User: The target is a glyoxalase-like domain-containing protein from Actinomycetota: MARLHDIVIDCARPAATARFWAAALDGYAVAPYDDAELARLRAQGIADPEDDPTVLVEPSGGGPRLWCQLVPEAKLVKNRLHLDLVSGAPEAELGRLTGLGATVLVRFEDHWVLADPEGNEFCLFPTAP

The starting antibody Fv, numbered sequentially along each chain, is: VH: QVQLVQSGAEVKKPGSSVKVSCKASGGTDTLPLISWVRQAPGQGLEYLGWIAMISLMTKYNEKFKGRVTITADKSTSTAYMELSSLRSEDTAVYYCARIDFNDSTNTSKDYWGQGTMVTVSS VL: DVVMTQSPLSLPVTLGQPASISCRSSQSLLSRRGSNLLYWFQQRPGQSPRRLIYKASNRDSGVPDRFSGSGSGTDFTLKISRVEAEDVGVYYCMQALGELRTFGQGTKLEIK

Computed backbone of the complex, before any changes:
């Protein structure tokens, strides 16, 4: 049986997208750039981690890892896969996410549809009834 | 309290267009979603589409095949519904409404405009 | 496209007796978060519609407790335990699954 290991987020700005999702998700952080990682970047001709085309966001607990991956294509249509986030304090969480750079697209009676700074849609729900 | 006030009744000829306004007033915060619904004389309710006032994102009932256009002016809190290529079958009362509502007061209540009668006759 | 089907379309009722209106959807209205996204509206003669029930079974503010909603998935019911004169009008169910809404055809309630 296969196991979900990683989720890949295609984007134009991997480092910035990774910082957004690391801040948005509880228990996630951008993977540190140790000497081995800096050597990997230098071997690719990349001097600054801000220009890394594949940035890893790691969970501290269980859950899939996130990769923010540079792609040349612009986003033209809605995503056909998106994440659902839950919060016990959804109105405060909405303010926090928009402060991080998310955009509110639609407010329905029981959830919000947002976009990350790249325009990737995701939903915010209150914790289940 | 939230109030939705619509523009007045209109009489139109077949093939023309009509644009109905819906001004929102009252309430505490944003108007997240305005729905448009119509009702032909003696008929049921028909959903036309919605606009999210925050982002101006829209969704339309495909039955109208691009004849309906929903827009808004955030500075005046006014939504608009335009129906083009009018036919006699488009004679109806047109309502704007907030029927999918969740706000900081957490009140469970819908709000409807008074309706705008649009009559299409030759 | 979610199709909403009401029955009956015409409902004559003796004053003081119960009434029951059925609504069926072409697909389940149970959201992935566990709510049935089904809504009931009342339209009295000459008036704008008014929501009675949200999420299948919850009464809106100011709705008398003689109105109740029930059901799950594809089959839903609006009940009036004891019909009063002011209950005359047309009743609509509406689905709110996904991005678009659709109404049932309506059920006209009349006093016989």
């Amino acid at each position: 049986m296969a196991r979900l290991h990683d989720i890949v987020i295609d984007c134009a700005r991997p480092a910035a997208t990774a910082r957004f999702w690391a801040a948005a998700l509880d228990g996630y952080a951008v993977a540190p750039y140790d000497d081995a990682e800096l050597a990997r970047l230098r071997a690719q001709g990349i001097a600054d981690p801000e220009d890394d085309p594949t940035v890893l966001v790691e969970p501290s607990g269980g859950g899939p890892r996130l990769w923010c991956q540079l792609v040349p294509e612009a986003k033209l249509v809605k995503n056909r896969l998106h994440l659902d986030l839950v919060s016990g304090a959804p109105e405060a969480e909405l303010g926090r996410l928009t402060g991080l750079g998310a955009t509110v697209l639609v407010r329905f009676e029981d959830h919000w549809v947002l976009a990350d700074p790249e325009g990737n849609e995701f939903c915010l729900f209150p914790t289940a009834p | 309290q939230v109030q939705l006030v619509q523009s007045g009744a209109e009489v139109k000829k077949p093939g023309s267009s009509v644009k109905v306004s819906c001004k929102a007033s009252g309430g505490t915060d944003t108007l997240p979603l305005i729905s448009w619904v119509r009702q032909a004389p003696g008929q049921g309710l028909e959903y036309l589409g919605w606009i999210a006032m925050i982002s101006l994102m829209t969704k339309y009932n495909e039955k109208f095949k691009g004849r309906v256009t929903i827009t808004a002016d955030k500075s005046t809190s006014t939504a608009y519904m335009e129906l083009s290529s009018l036919r006699s079958e488009d004679t109806a009362v047109y309502y704007c409404a907030r029927i999918d509502f969740n706000d900081s007061t957490n009140t469970s209540k819908d709000y409807w405009g008074q309706g705008t009668m649009v009559t299409v006759s030759s | 496209d979610v199709v909403m089907t009401q029955s009956p379309l015409s409902l004559p009722v003796t004053l003081g007796q119960p009434a029951s209106i059925s609504c069926r959807s072409s697909q389940s209205l149970l959201s992935r978060r566990g709510s049935n996204l089904l809504y009931w509206f009342q339209q009295r003669p000459g008036q704008s519609p008014r929501r009675l029930i949200y999420k299948a079974s919850n009464r809106d503010s100011g709705v008398p407790d003689r109105f109740s909603g029930s059901g799950s998935g594809t089959d839903f019911t609006l009940k009036i335990s004891r019909v009063e004169a002011e209950d005359v009008g047309v009743y609509y169910c509406m689905q709110a699954l996904g991005e678009l809404r659709t109404f049932g055809q309506g059920t006209k309630l009349e006093i016989k």

Model: All structures and binding changes here are computational predictions, not measurements.

User: What does heavy-chain Asp110 to Trp do?

Model: The predicted effect is positive, and this mutant becomes the template for further mutations. In CDR-H3, Asp has no stable target contact, and Trp only grazes target Glu109. The benefit may be indirect: heavy-chain Phe101 now packs against target Arg107 and Glu109, and heavy-chain Leu31 against target Val104, although heavy-chain Pro32, Leu33 and Asn102 lose contacts.

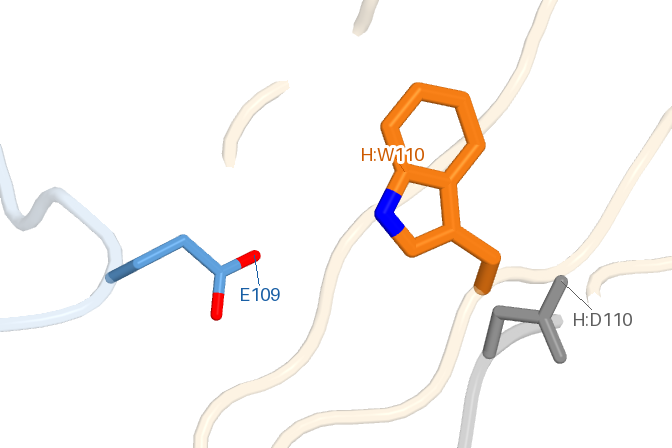
Heavy-chain Asp110 to Trp near target Glu109, with the old side chain gray, the new one orange and the target blue. In every panel, a dashed line is a polar contact in that particular model; the description keeps to bonds found in a majority of the models.

User: And heavy-chain Ser104 to Asp?

Model: Predicted binding is essentially unchanged, so the template stays. This CDR-H3 serine only brushes target Glu91, and Asp finds no lasting partner, so little is lost or gained.

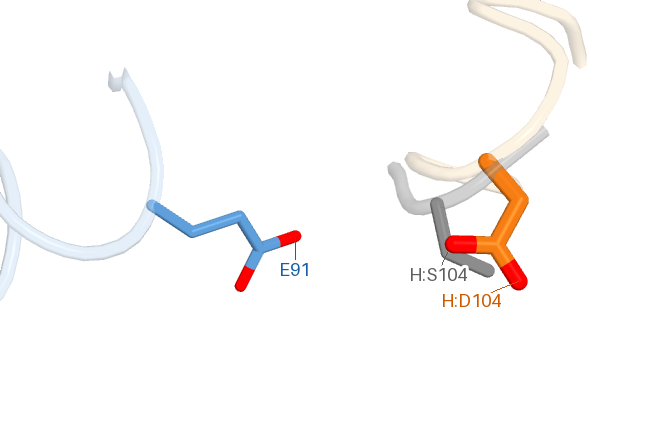
Heavy-chain Ser104 to Asp, with target Glu91.

User: What about heavy-chain Ala52 to Leu and Trp110 to Arg, with light-chain Arg101 to Val?

Model: Predicted binding is much weaker. In the template, Ala52 in CDR-H2 sits against target Val106, while the other two residues skim target Glu109 and Phe108. The mutant has no reliable pose, so contacts cannot show which mutation does the harm.

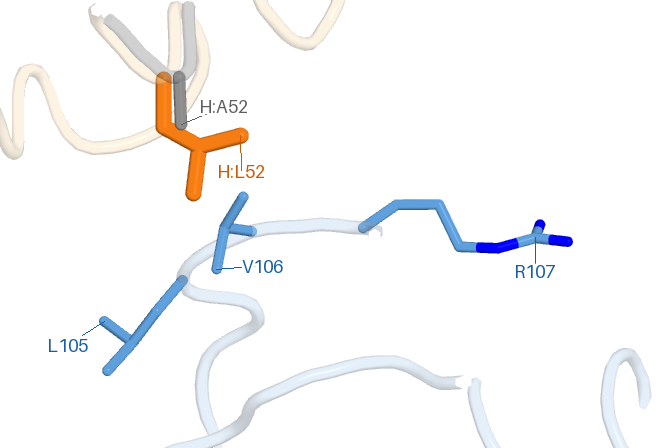
Heavy-chain Ala52 to Leu, overlaid on the template's pose, with target Leu105, Val106 and Arg107.

User: Light-chain Glu99 to Pro?

Model: This has a negative predicted effect. Glu99 in CDR-L3 rests against the ring of target Phe108, which Pro hardly reaches. The shorter side chain probably covers the ring less well, and proline may also constrain the loop.

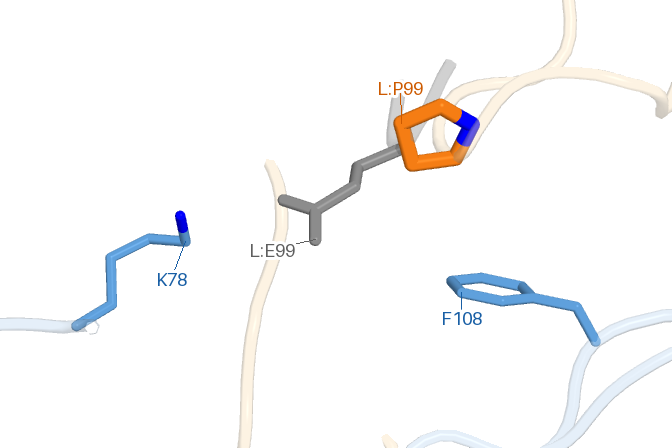
Light-chain Glu99 to Pro, with target Lys78 and Phe108.

User: How about heavy-chain Ser55 to Leu, with light-chain Leu37 to Asn and Lys55 to Gly?

Model: The predicted effect is strongly negative. Heavy-chain Ser55 in CDR-H2 packs against target Leu105 and hydrogen-bonds to its backbone, a bond that a leucine side chain cannot make. Both light-chain residues lightly touch target Glu109, with Leu37 also near target Asp110. Losing the hydroxyl is a plausible cause, but it is not isolated, and the mutant cannot be placed with confidence.

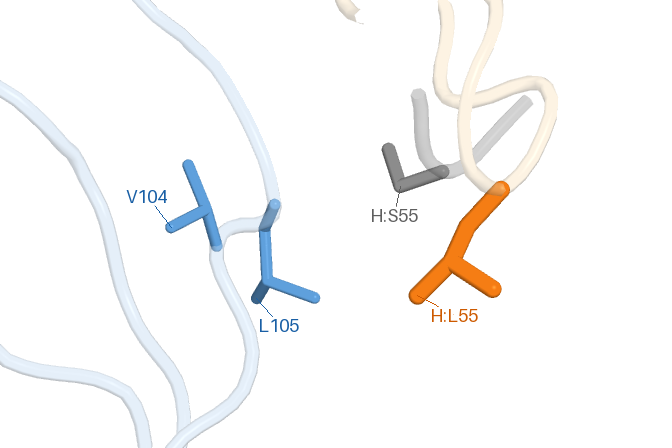
Heavy-chain Ser55 to Leu, with target Val104 and Leu105.

User: Heavy-chain Leu33 to Val, Ser55 to Phe and Ser108 to Trp?

Model: Binding is predicted to be far weaker. Leu33 in CDR-H1 only grazes target Val106, but both serines make hydrogen bonds: Ser55 to the backbone of target Leu105, and Ser108 in CDR-H3 to target Glu109. Replacing small hydroxyl groups with bulky rings likely disrupts both, though there is no trustworthy pose to check.

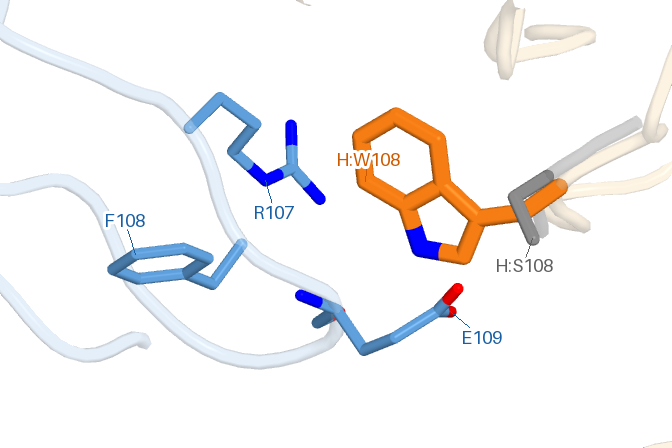
Heavy-chain Ser108 to Trp, overlaid on the template's pose, with target Arg107, Phe108 and Glu109.

User: What happens with heavy-chain Ala52 to Trp and Ser104 to Arg, plus light-chain Arg33 to Val?

Model: Predicted binding is weaker. Light-chain Val33 in CDR-L1 keeps arginine's contact with target Phe125 and adds target Asp110, Thr127 and Pro129, while heavy-chain Arg104 stays marginal beside target Glu91. Heavy-chain Trp52, however, trades target Val106 for Arg107 and Trp112, and its neighbours, heavy-chain Trp50 and Ser55, lose their packing with target Phe108 and Leu105. The large ring may be unseating CDR-H2.

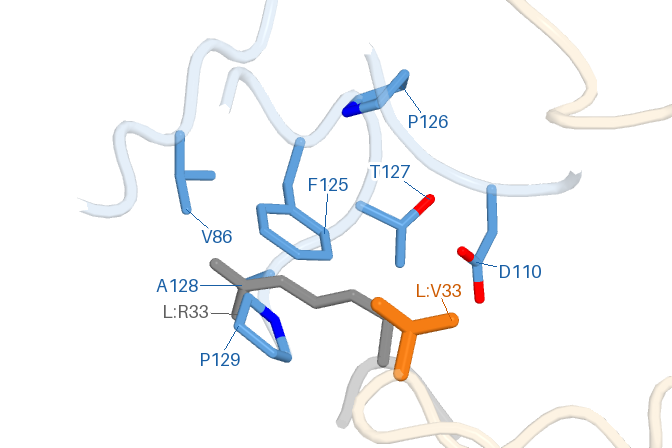
Light-chain Arg33 to Val, with target Asp110, Phe125, Thr127 and Pro129.

User: Heavy-chain Ser104 to Ala and Asn106 to Met?

Model: Predicted binding is stronger, and both mutations enter the template. Ala104, like Ser, only brushes target Glu91. Asn106 scarcely meets target Arg107, whereas Met reaches from CDR-H3 onto target Asp110, Trp112 and Pro126. A flexible, nonpolar side chain suits those tryptophan and proline rings and may explain the gain, although neither mutation appears alone.

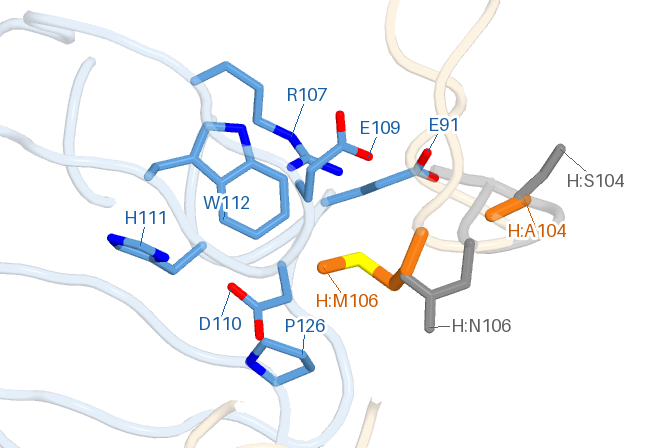
Heavy-chain Asn106 to Met and Ser104 to Ala, with target Glu91, Asp110, Trp112 and Pro126.

User: What of heavy-chain Ala52 to Tyr and Phe101 to Glu, with light-chain Arg101 to Tyr?

Model: The predicted effect is large and negative, and the template stays. There, heavy-chain Ala52 meets target Val106, heavy-chain Phe101 lies across target Arg107, Phe108 and Glu109, and light-chain Arg101 forms a salt bridge with that glutamate. Adding an acid near it while removing a base could be unfavorable, but the mutant's pose is too uncertain to tell.

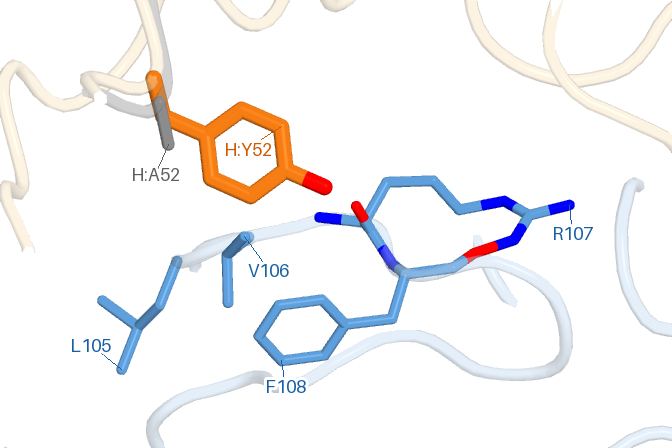
Heavy-chain Ala52 to Tyr, overlaid on the template's pose, with target Leu105 through Phe108.

User: Heavy-chain Phe101 to Arg with light-chain Lys55 to Gln?

Model: The pair weakens predicted binding. Phe's broad packing over target Arg107 through Glu109 gives way to a hydrogen bond from Arg to the Glu109 backbone. In CDR-L2, Gln merely shifts a faint contact from target Glu109 to Asp110. Heavy-chain Asp29 gains a salt bridge to target Arg107, but light-chain Arg101 loses its own, and light-chain Ser31 loses a hydrogen bond to target Asp110. The new contacts apparently do not compensate.

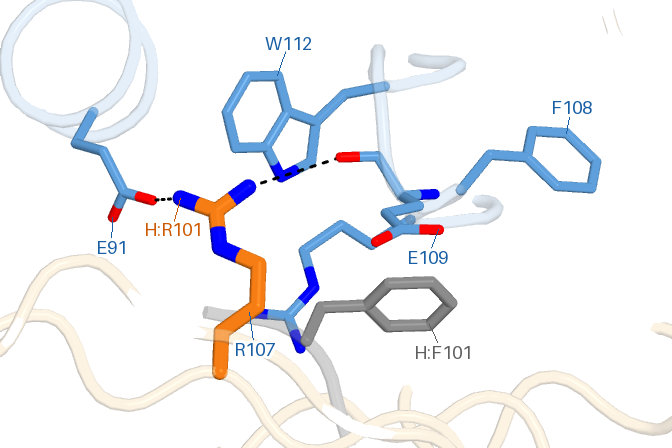
Heavy-chain Phe101 to Arg, with target Arg107, Phe108 and Glu109.

User: And heavy-chain Ala52 to Lys and Asp103 to Glu, with light-chain Arg33 to Ser?

Model: This mutant's predicted binding is much weaker. Heavy-chain Asp103 in CDR-H3 forms a salt bridge with target Arg107; Glu lacks it, lying along target Ala89 through Glu91, still near that like charge. Heavy-chain Lys52 swaps packing against target Val106 for hydrogen bonds to the backbone of target Val104 and Leu105, and light-chain Ser33 bonds to target Asp110, which Arg only grazes. The pose shifts, however, and heavy-chain Trp50 loses its packing and Ser55 its hydrogen bond, probably outweighing those additions.

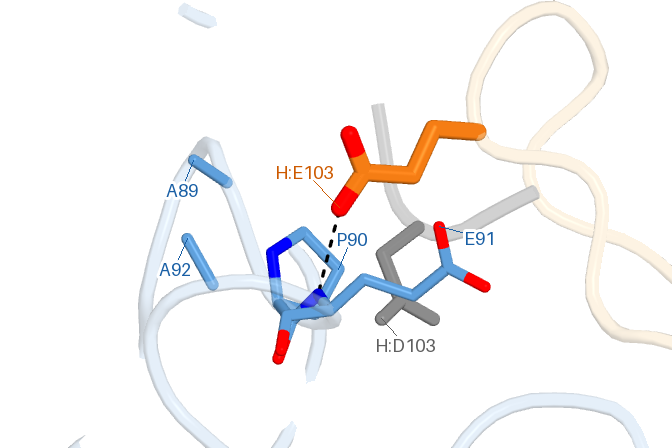
Heavy-chain Asp103 to Glu, with the template overlaid on the new pose, beside target Ala89 through Ala92.

User: Light-chain Arg33 to Tyr, Gly98 to Gln and Arg101 to Tyr?

Model: Together they have a positive predicted effect and join the template. Where Arg33 makes only glancing contacts, Tyr packs against target Val86, Phe125 and Thr127, a largely nonpolar patch that should suit a ring. In CDR-L3, position 98 has no stable contact either way, and Tyr101 gives up the salt bridge to target Glu109, which therefore seems dispensable here. Light-chain Lys55 and heavy-chain Asp103 also gain hydrogen bonds, so the source of the benefit is uncertain.

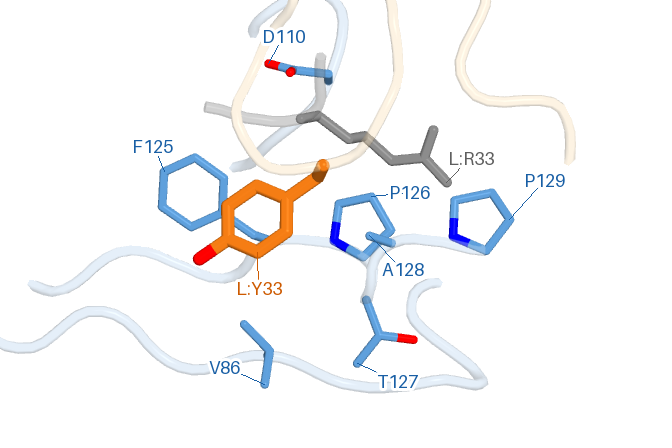
Light-chain Arg33 to Tyr, with target Val86, Phe125 and Thr127.

User: What about heavy-chain Thr30 to Pro and Pro32 to Ala, with light-chain Tyr33 to Thr?

Model: Binding is predicted to be stronger, making this the template. Light-chain Thr33 leaves the tyrosine's patch to pack against target Asp110 and Pro126, hydrogen-bonding to the aspartate. Neither CDR-H1 position holds a target contact before or after, but heavy-chain Leu31 between them gains packing with target Arg107, perhaps because moving the proline reshapes the loop. The hydrogen bonds just gained by light-chain Lys55 and heavy-chain Asp103 disappear. Either chain could supply the benefit.

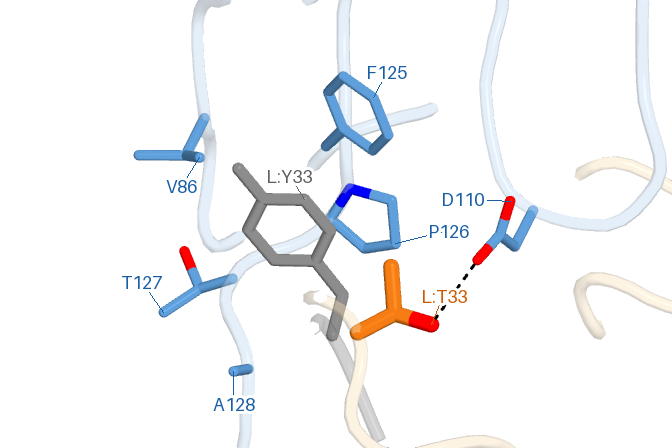
Light-chain Tyr33 to Thr, with target Val86, Asp110, Phe125 and Pro126.

User: Heavy-chain Asp103 to Val?

Model: The predicted effect is negative, so Asp stays. Val keeps the packing against target Glu91 but loses target Trp112 and the salt bridge to target Arg107. This suggests that the carboxylate is useful despite the nearby glutamate.

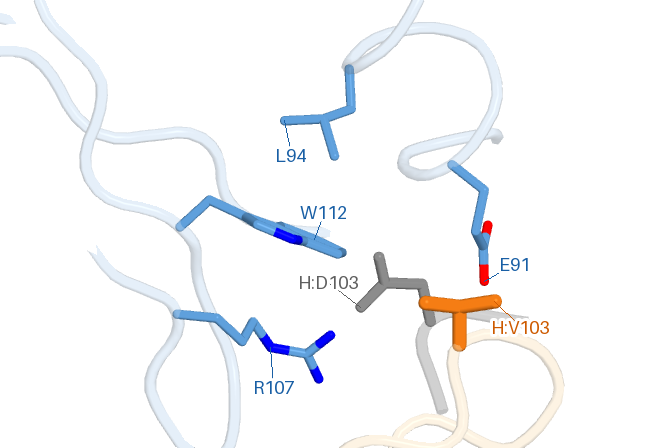
Heavy-chain Asp103 to Val, with target Glu91, Arg107 and Trp112.

User: Which design is best overall, and what does this target want?

Model: The best carries heavy-chain Thr30 to Pro, Pro32 to Ala, Ser104 to Ala, Asn106 to Met and Asp110 to Trp, with light-chain Arg33 to Thr, Gly98 to Gln and Arg101 to Tyr. Its predicted binding is much stronger than the starting design's, and its interface is confidently modelled: VH: QVQLVQSGAEVKKPGSSVKVSCKASGGTDPLALISWVRQAPGQGLEYLGWIAMISLMTKYNEKFKGRVTITADKSTSTAYMELSSLRSEDTAVYYCARIDFNDATMTSKWYWGQGTMVTVSS VL: DVVMTQSPLSLPVTLGQPASISCRSSQSLLSRTGSNLLYWFQQRPGQSPRRLIYKASNRDSGVPDRFSGSGSGTDFTLKISRVEAEDVGVYYCMQALQELYTFGQGTKLEIK

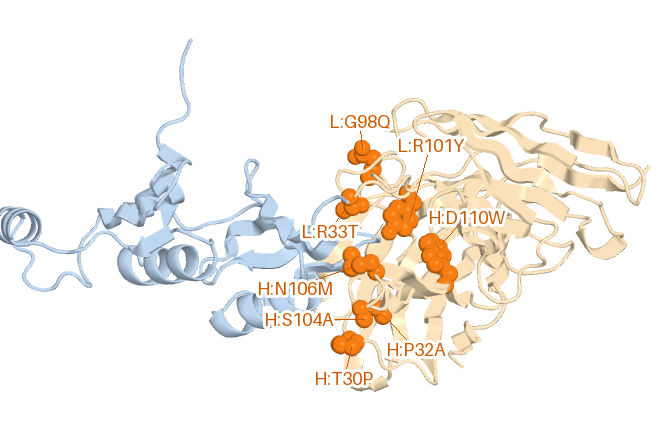
The final complex, with the target pale blue, the binder pale orange and the mutated side chains as orange spheres.

The predictions favor covering the target strand from Val104 to Phe108 with nonpolar and aromatic side chains: heavy-chain Leu31, Trp50, Ile54, Met57 and Phe101, helped by packing from light-chain Glu99. Beside target Trp112, they favor a flexible hydrophobic residue at heavy-chain 106 and a short acid at heavy-chain 103 that pairs with target Arg107.

The target's acids take polar partners: heavy-chain Ser108 and light-chain Tyr39 for Glu109, light-chain Ser31 and Thr33 for Asp110, and light-chain Arg32 for Asp84. Light-chain 33 also accommodates Tyr, and heavy-chain 104 appears tolerant.

The predictions disfavor Pro at light-chain 99 and Val at heavy-chain 103. They also argue against enlarging heavy-chain Ala52, making heavy-chain Ser55 bulky and nonpolar, or putting a charge in place of heavy-chain Phe101, although that evidence comes only from combined mutations.